# Side-chain choices in a minibinder against a SnoaL-like domain-containing protein

Target, a SnoaL-like domain-containing protein: MEVLDTYFRRYDEAGKGKEQLDELLALFSDDVMIVLNGAQKPGIQAFTQFLNTFFHVHEDIKHMWDGWMKREDGKYETNWAVCGKLSDGRVYTAEGIDIAELDDQGKIVYLENVPKNPELFQRY

Starting binder: GDNGIDLEARIYPDPDDPDRPDIQIIRLEFYRKETGSLYQSYKVEFSKRIYNMFEKEIFDFLESVAEDIIEEAQ

Structure prediction before any mutation:
Amino acid sequence: MEVLDTYFRRYDEAGKGKEQLDELLALFSDDVMIVLNGAQKPGIQAFTQFLNTFFHVHEDIKHMWDGWMKREDGKYETNWAVCGKLSDGRVYTAEGIDIAELDDQGKIVYLENVPKNPELFQRY
Amino acid sequence: GDNGIDLEARIYPDPDDPDRPDIQIIRLEFYRKETGSLYQSYKVEFSKRIYNMFEKEIFDFLESVAEDIIEEAQ
């Protein structure tokens, strides 16, 4: 799905400035539900706060995904991987599954991240 | 500057590991140009499926990271 591919591409750019962050946020419903390893973060403001924290500690990041597939319940799912460079100089990888739902206007209304390492989001 | 360290980066995939056939390891190694000695190294892992789909993008990103590390050391 084109909007969901765009989500990953804009994510990689969103730490570069306000314009790039706003372009990423424009893909989402204001009422989006974000779920990070089971932790619910309702609404676009909670997601924005997460992203600000995320980009405070990331110098650079690259998302990879193997393709969004539509599930029988109408949601979309993909495997993803990420490589990142942290502000403290570490280079890391992570992987997991994203599950997404679009509303009738084509906005992301649900986005769940199920990381392979459940500790990925403990510090956000 | 004459206070910095000149580094050369090497970025390469490991050979296949028969004990871990679904994993691709990629190494980033930084060597001091003056001595040839190892300065710093990183090891990153991807599932083989992701690596095969994104090999170019992975190396492009890692090259950009290496350039930043070299610049920071100067």

All structures and binding outcomes here were predicted by computer rather than measured.

## The helix and the neighbouring strand

The starting binder served as the first parent, the design against which a variant was compared. Its F54 lay against target M64 and W65, E57 against target K62, and E72 near target E59 and K85. Consider F54Y/E57K/E72T, which worsened predicted binding. Y54 and K57 gained hydrogen bonds to the target backbone, and K57 paired with target D12, but T72 lost the salt bridge to target K85. The new polar contacts may not have repaid the cost of shedding water.

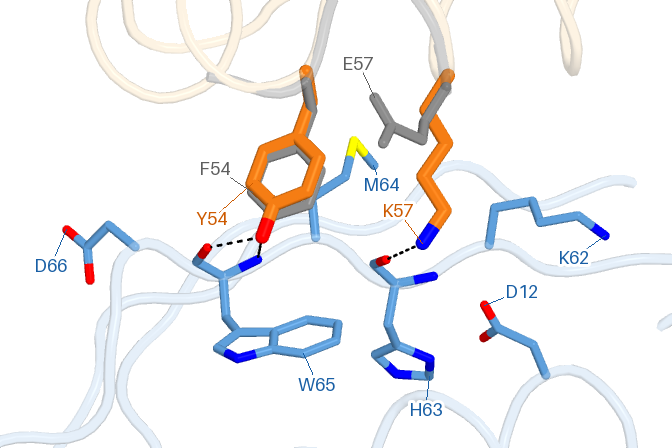
F54Y and E57K near target D12, K62 and W65, with old side chains gray, new ones orange and target residues blue. These views use one predicted model apiece and draw its polar contacts as dashes; some don't hold up in repeat predictions, and the text doesn't count them.

F46L/R49H/F54M altered F46, which touched target M64, C83 and T93, along with F54 and the salt bridge from R49 to target D66. According to the prediction, this variant held the target better, and it became the parent. L46 retained target M64, H49 rested on target D66, and M54 kept the partners of F54. These contacts did not explain the gain.

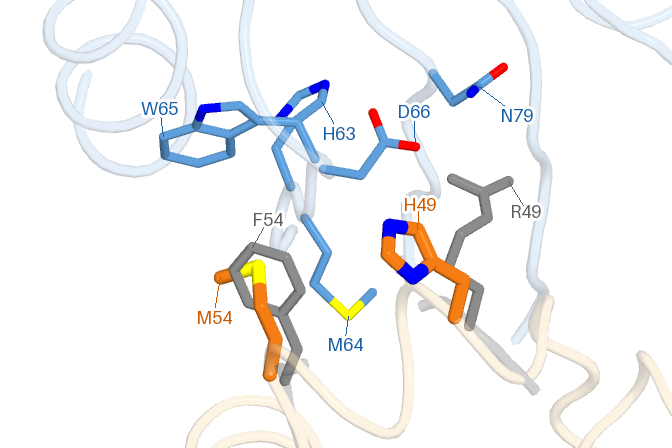
F54M and R49H beside target M64, W65 and D66.

V44E/E57D/I69Y/E72L replaced V44 on target T93, E57 on target K62, and I69 and E72 on target K85. The computed verdict was a large impairment, with no reliable bound structure. Placing a charge at hydrophobic position 44 was one possible cause.

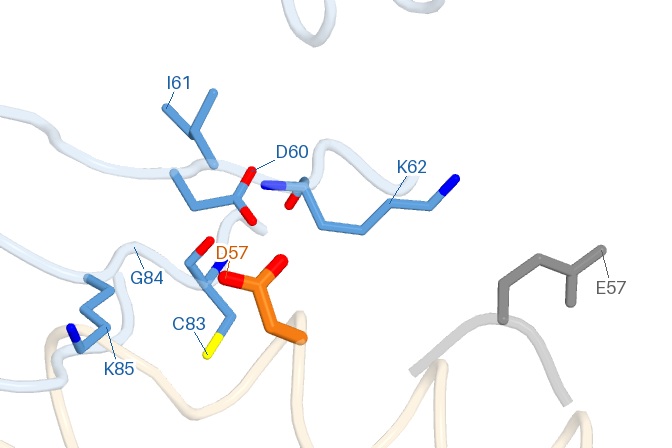
E57D, superimposed on the parent's pose, near target D60 and K62.

Binder I50 sat against target M64, N79, W80 and A81. Consider I50L, which left predicted binding about the same and was not kept. Leucine exchanged target M64 and N79 for W65 and D66, apparently an even trade in this parent.

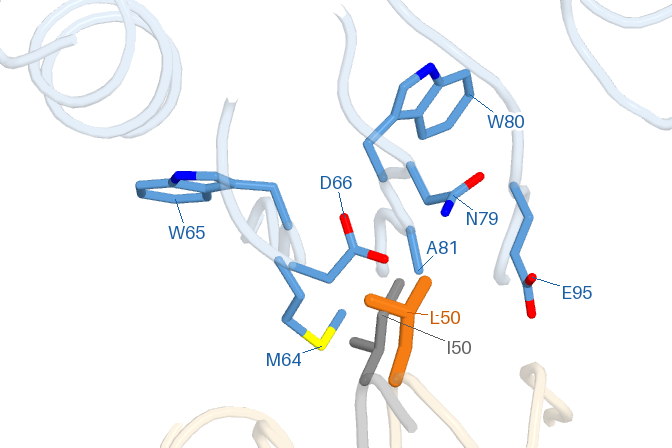
I50L among target W65, D66, W80 and A81.

V44L/F61L/D68E changed V44 on target T93, F61 across target D60, I61, K62 and C83, and D68 near target E59 and D60. The prediction made the binder far worse at holding the target and left its placement uncertain. Leucine may have covered too little of the patch beneath the F61 ring.

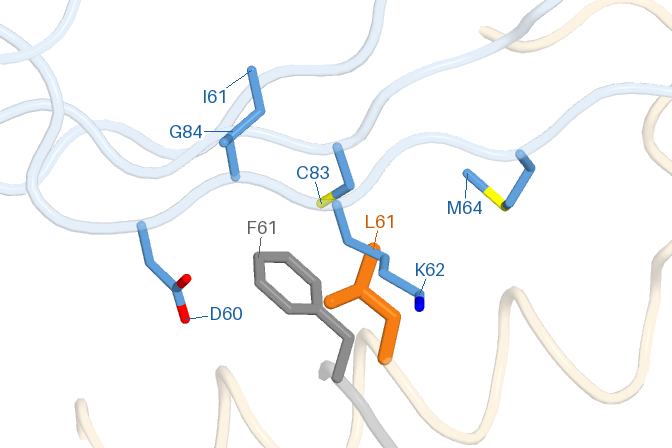
F61L beside target D60, I61, K62 and C83.

V44L alone lengthened a side chain that had reached only target T93. The predicted effect was a large improvement, and the variant became the parent. L44 spanned target V91, Y92 and T93, probably burying more of that strand, while binder S47 gained a hydrogen bond to target E95. This implicated F61L, D68E or both in the preceding loss.

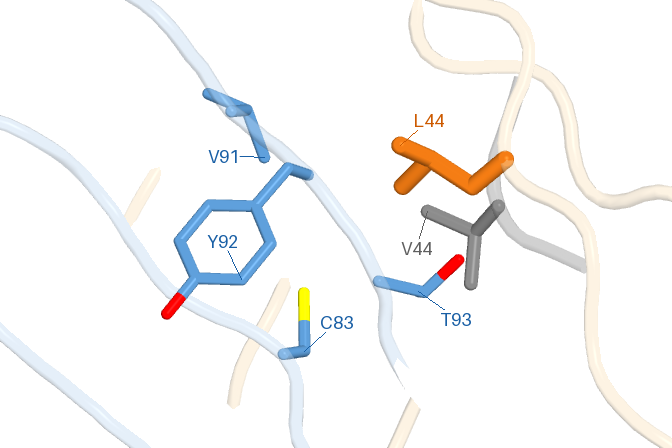
V44L against target V91, Y92 and T93.

## The strand pairing and the start of the helix

Binder E45 and S47 hydrogen-bonded to target T93 and E95 respectively, L46 touched target M64, and L62 grazed target C83 and V91. Consider E45D/L46F/S47Y/L62K, which greatly worsened predicted binding. No dependable complex emerged. Aspartate's low strand propensity, tyrosine's bulk or a partly buried lysine could each have contributed.

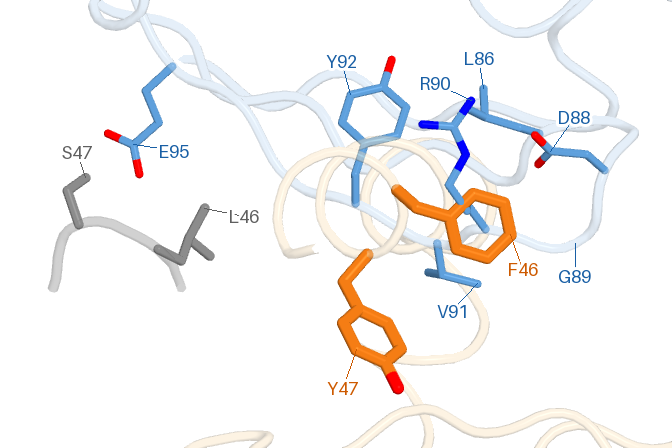
L46F and S47Y, overlaid on the parent's pose, with target V91, Y92 and E95.

L44F/E45H/H49D/M53G altered two residues along the target's V91 to T93 strand and two, H49 and M53, touching target D66. According to the prediction, the binder held the target far less well, with no clear bound position. D49 may have repelled target D66, and glycine may have loosened the helix.

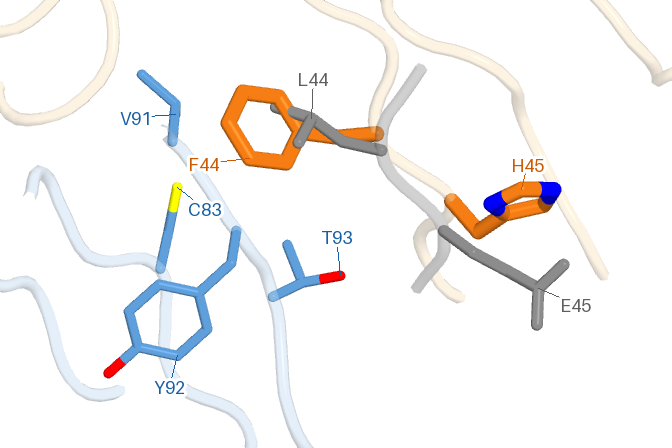
L44F and E45H, placed on the parent's pose, near target V91, Y92 and T93.

D2K/H49R/M54F changed a loop residue without steady target contact, H49 on target D66, and M54 on target M64. The prediction was a wash, so the parent stayed. R49 restored the salt bridge and F54 reached target W65, but binder S47 lost one hydrogen bond to target E95, perhaps offsetting those gains.

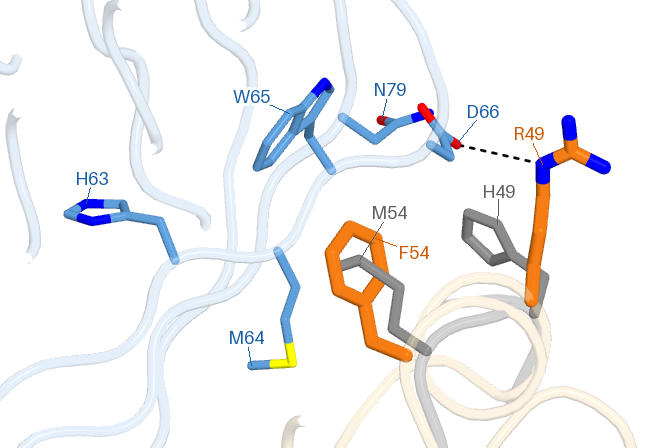
M54F and H49R near target M64, W65 and D66.

Binder Y42 hydrogen-bonded to the backbone of target G89 and leaned on target R90 and V91, L44 covered the adjoining stretch, and H49 and M53 met target D66. Consider Y42F/L44R/H49D/M53V, which sharply weakened modelled binding and gave no trustworthy complex. A lost hydroxyl, a charge at position 44 and an acid facing target D66 were all plausible liabilities.

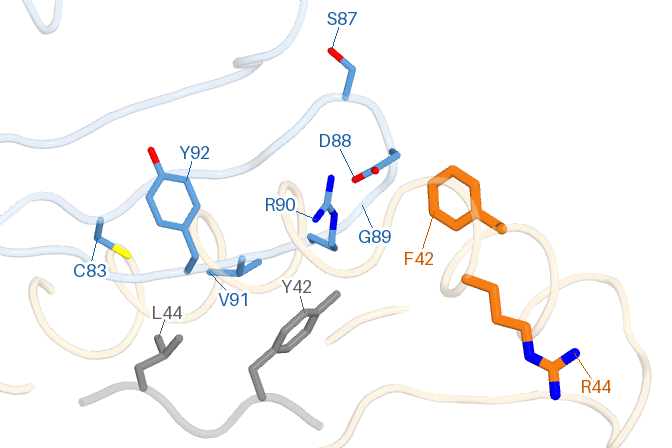
Y42F and L44R, set on the parent's pose, near target G89, R90 and V91.

L46Y/I50L/E72Q replaced L46 on target M64, I50 on target M64, W80 and A81, and E72, which paired with target K85. The computed result was a severe impairment. Y46 added target T93, L50 shifted toward target W65 and D66, and Q72 hydrogen-bonded to target K85. Binder S47 lost its hydrogen bonds to target E95, suggesting that the bulkier neighbour disturbed the strand pairing.

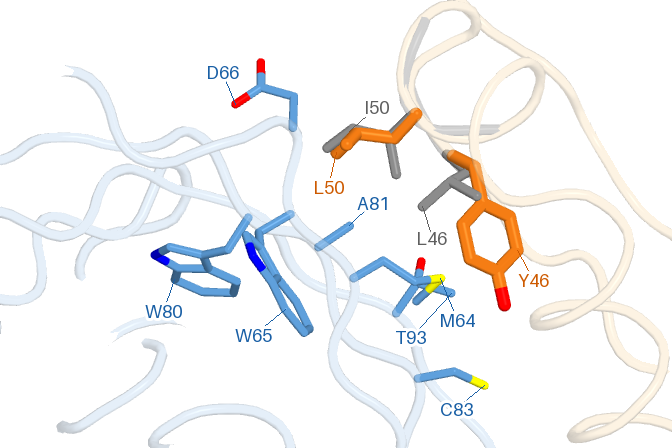
I50L and L46Y near target M64, W80, A81 and T93.

L44I/I50M/M54R/E72R changed L44 on the target strand, I50 and M54 around target M64, and the salt bridge from E72 to target K85. The binder was predicted to hold far worse and could not be placed reliably. Arginine probably suited neither the hydrophobic surface of target M64 nor the positive charge of target K85.

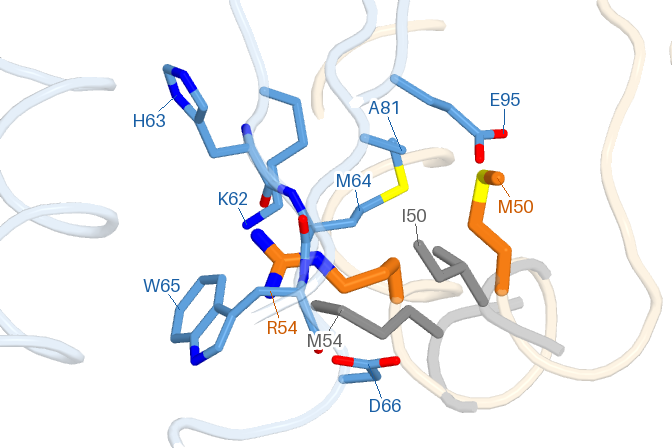
I50M and M54R, superimposed on the parent's pose, near target M64, W65 and A81.

In the parent, D2 made no steady contact, H49 met target D66, and I50 and M54 shared target M64. Consider D2K/H49R/I50L/M54F, which improved predicted binding and became the parent. R49 paired with target D66, F54 covered target M64 and W65, and both L46 and L50 now touched target E95. I50L had been neutral in an earlier parent, as had the other three mutations together, so the benefit probably arose from joint repacking.

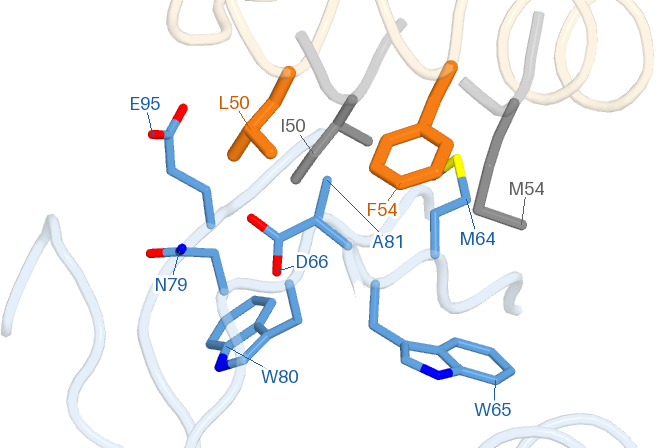
I50L and M54F among target M64, W65 and E95.

## Along the helix and across the strand

I23L/S47T/I58N/I69L altered I23, which brushed target K116, S47 on target E95, I58 on target M64 and C83, and I69 on target K85. The prediction was a large impairment. L23 had no steady contact, T47 lost the hydrogen bonds, N58 kept only target M64, and L69 made glancing contacts. Weaker strand pairing and a polar amide in a hydrophobic patch were likely contributors.

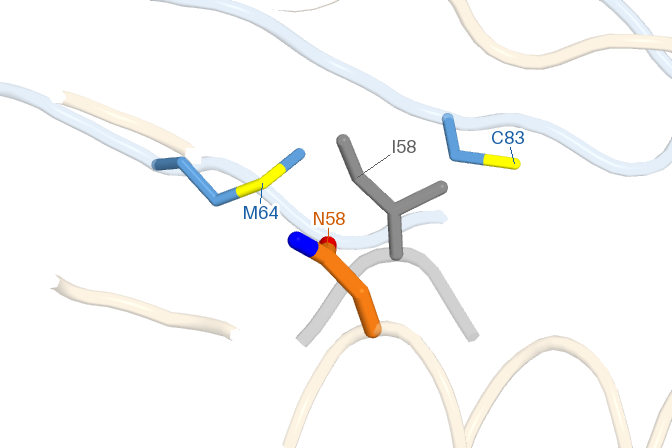
I58N beside target M64 and C83.

Binder E57 now rested on target M64. Consider E57D, which left predicted binding essentially unchanged and was not adopted. D57 touched target K62 and M64, suggesting that either acid could fit.

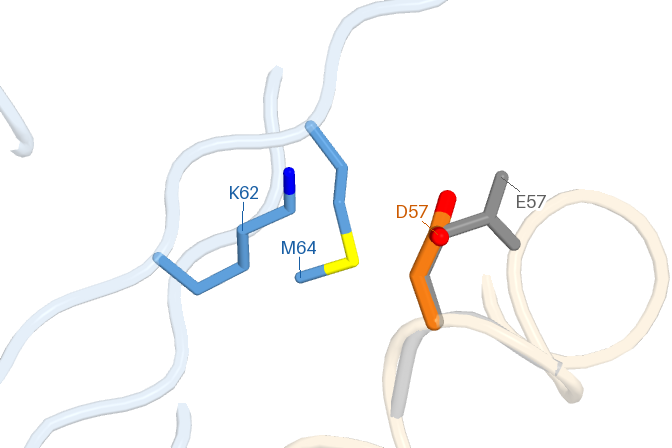
E57D beside target K62 and M64.

E45L changed a residue whose backbone hydrogen-bonded to target T93. According to the prediction, the binder held about as well as before, and the parent stayed. L45 kept that bond and reached target F121 and Y124, so the backbone seemed to matter more than the added packing.

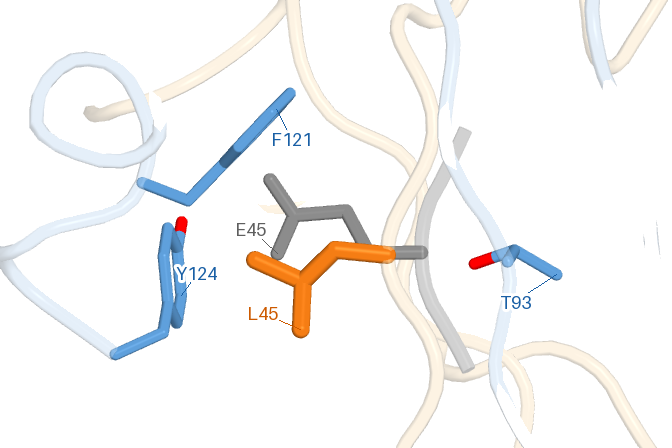
E45L near target T93, F121 and Y124.

F61W enlarged the ring lying over target D60, I61, K62, C83 and G84. The modelled effect was a wash, and phenylalanine was retained. W61 hydrogen-bonded to target D60 and reached target K85 and V91, but left target I61, while binder V65 lost target K85. The gains and losses may have cancelled.

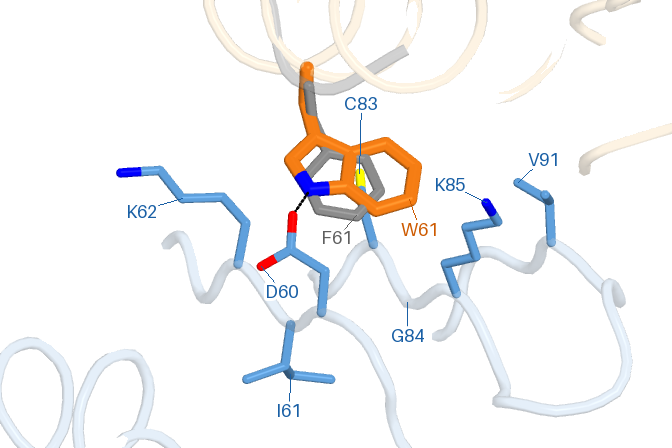
F61W among target D60, K62, C83, K85 and V91.

Binder P13 and I25 had no steady target contacts, L44 covered target V91 to T93, and M53 touched target D66. Consider P13A/I25T/L44F/M53K, which worsened predicted binding. F44 and K53 kept the same partners, and A13 and T25 gained none, but binder E45 lost its backbone bond to target T93. The larger ring may have pushed the strands apart, or the other mutations may have altered the fold.

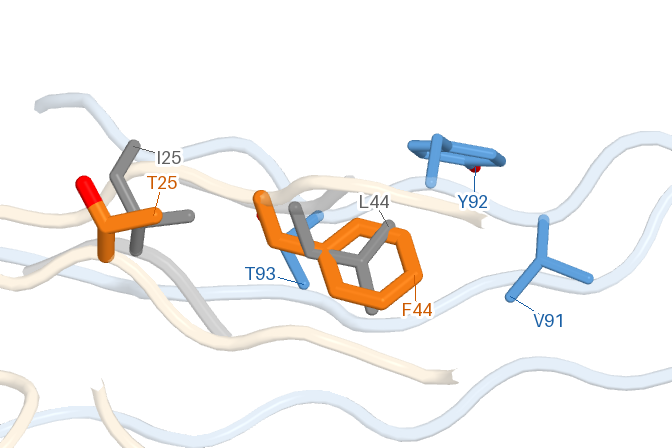
L44F and I25T with target V91, Y92 and T93.

Y42W/E45N/F61N replaced the residues hydrogen-bonded to target G89 and T93, and the ring over target K62 and C83. The prediction made the binder far worse at holding the target, with no convincing bound arrangement. Losing the ring at 61 was a plausible cause, consistent with the variant containing F61L, although neither tested that loss alone.

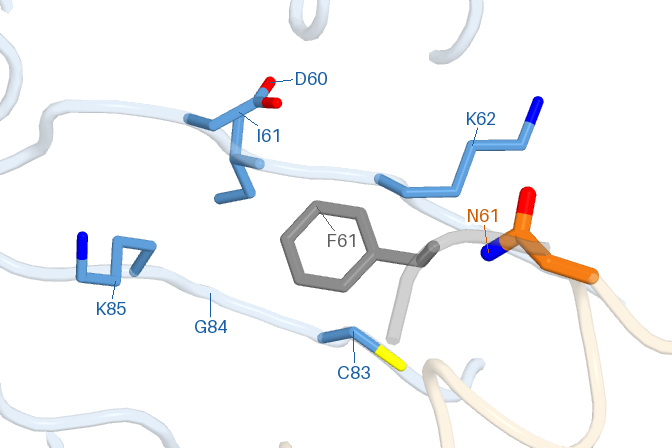
F61N, overlaid on the parent's pose, near target I61, K62 and C83.

## The whole interface

The best design carried D2K/V44L/F46L/I50L, with positions 49 and 54 back at their starting residues, and was predicted to bind far better than the start in a confidently modelled complex.

Its sequence: GKNGIDLEARIYPDPDDPDRPDIQIIRLEFYRKETGSLYQSYKLELSKRLYNMFEKEIFDFLESVAEDIIEEAQ

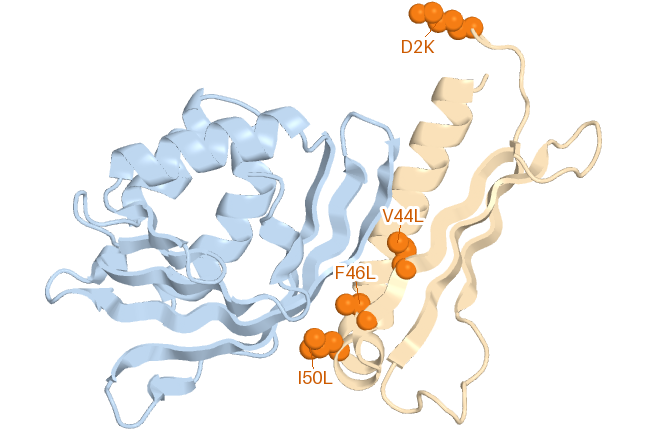
The final complex, with the target pale blue, the binder pale orange and side chains differing from the start as orange spheres.

The predictions favored a binder strand running along target G89 to E95. Leucine at binder position 44 had the clearest support, apparently because it reached more of that strand than valine. The best design also kept Y42 and a small, hydrogen-bonding S47, while position 45 bonded through its backbone and accepted glutamate or leucine. Leucines at 46 and 50 were favored only in combination with other mutations.

On the helix, the predictions favored hydrophobic cover for target M64, W65 and C83, supplied by binder F54, I58 and an aromatic residue at 61, with R49 facing target D66. They disfavored variants that put charged or polar side chains at 44, 54, 58 or 61, placed an acid at 49, or disturbed the strand's hydrogen bonds, although each of these cautions rested on several mutations made together.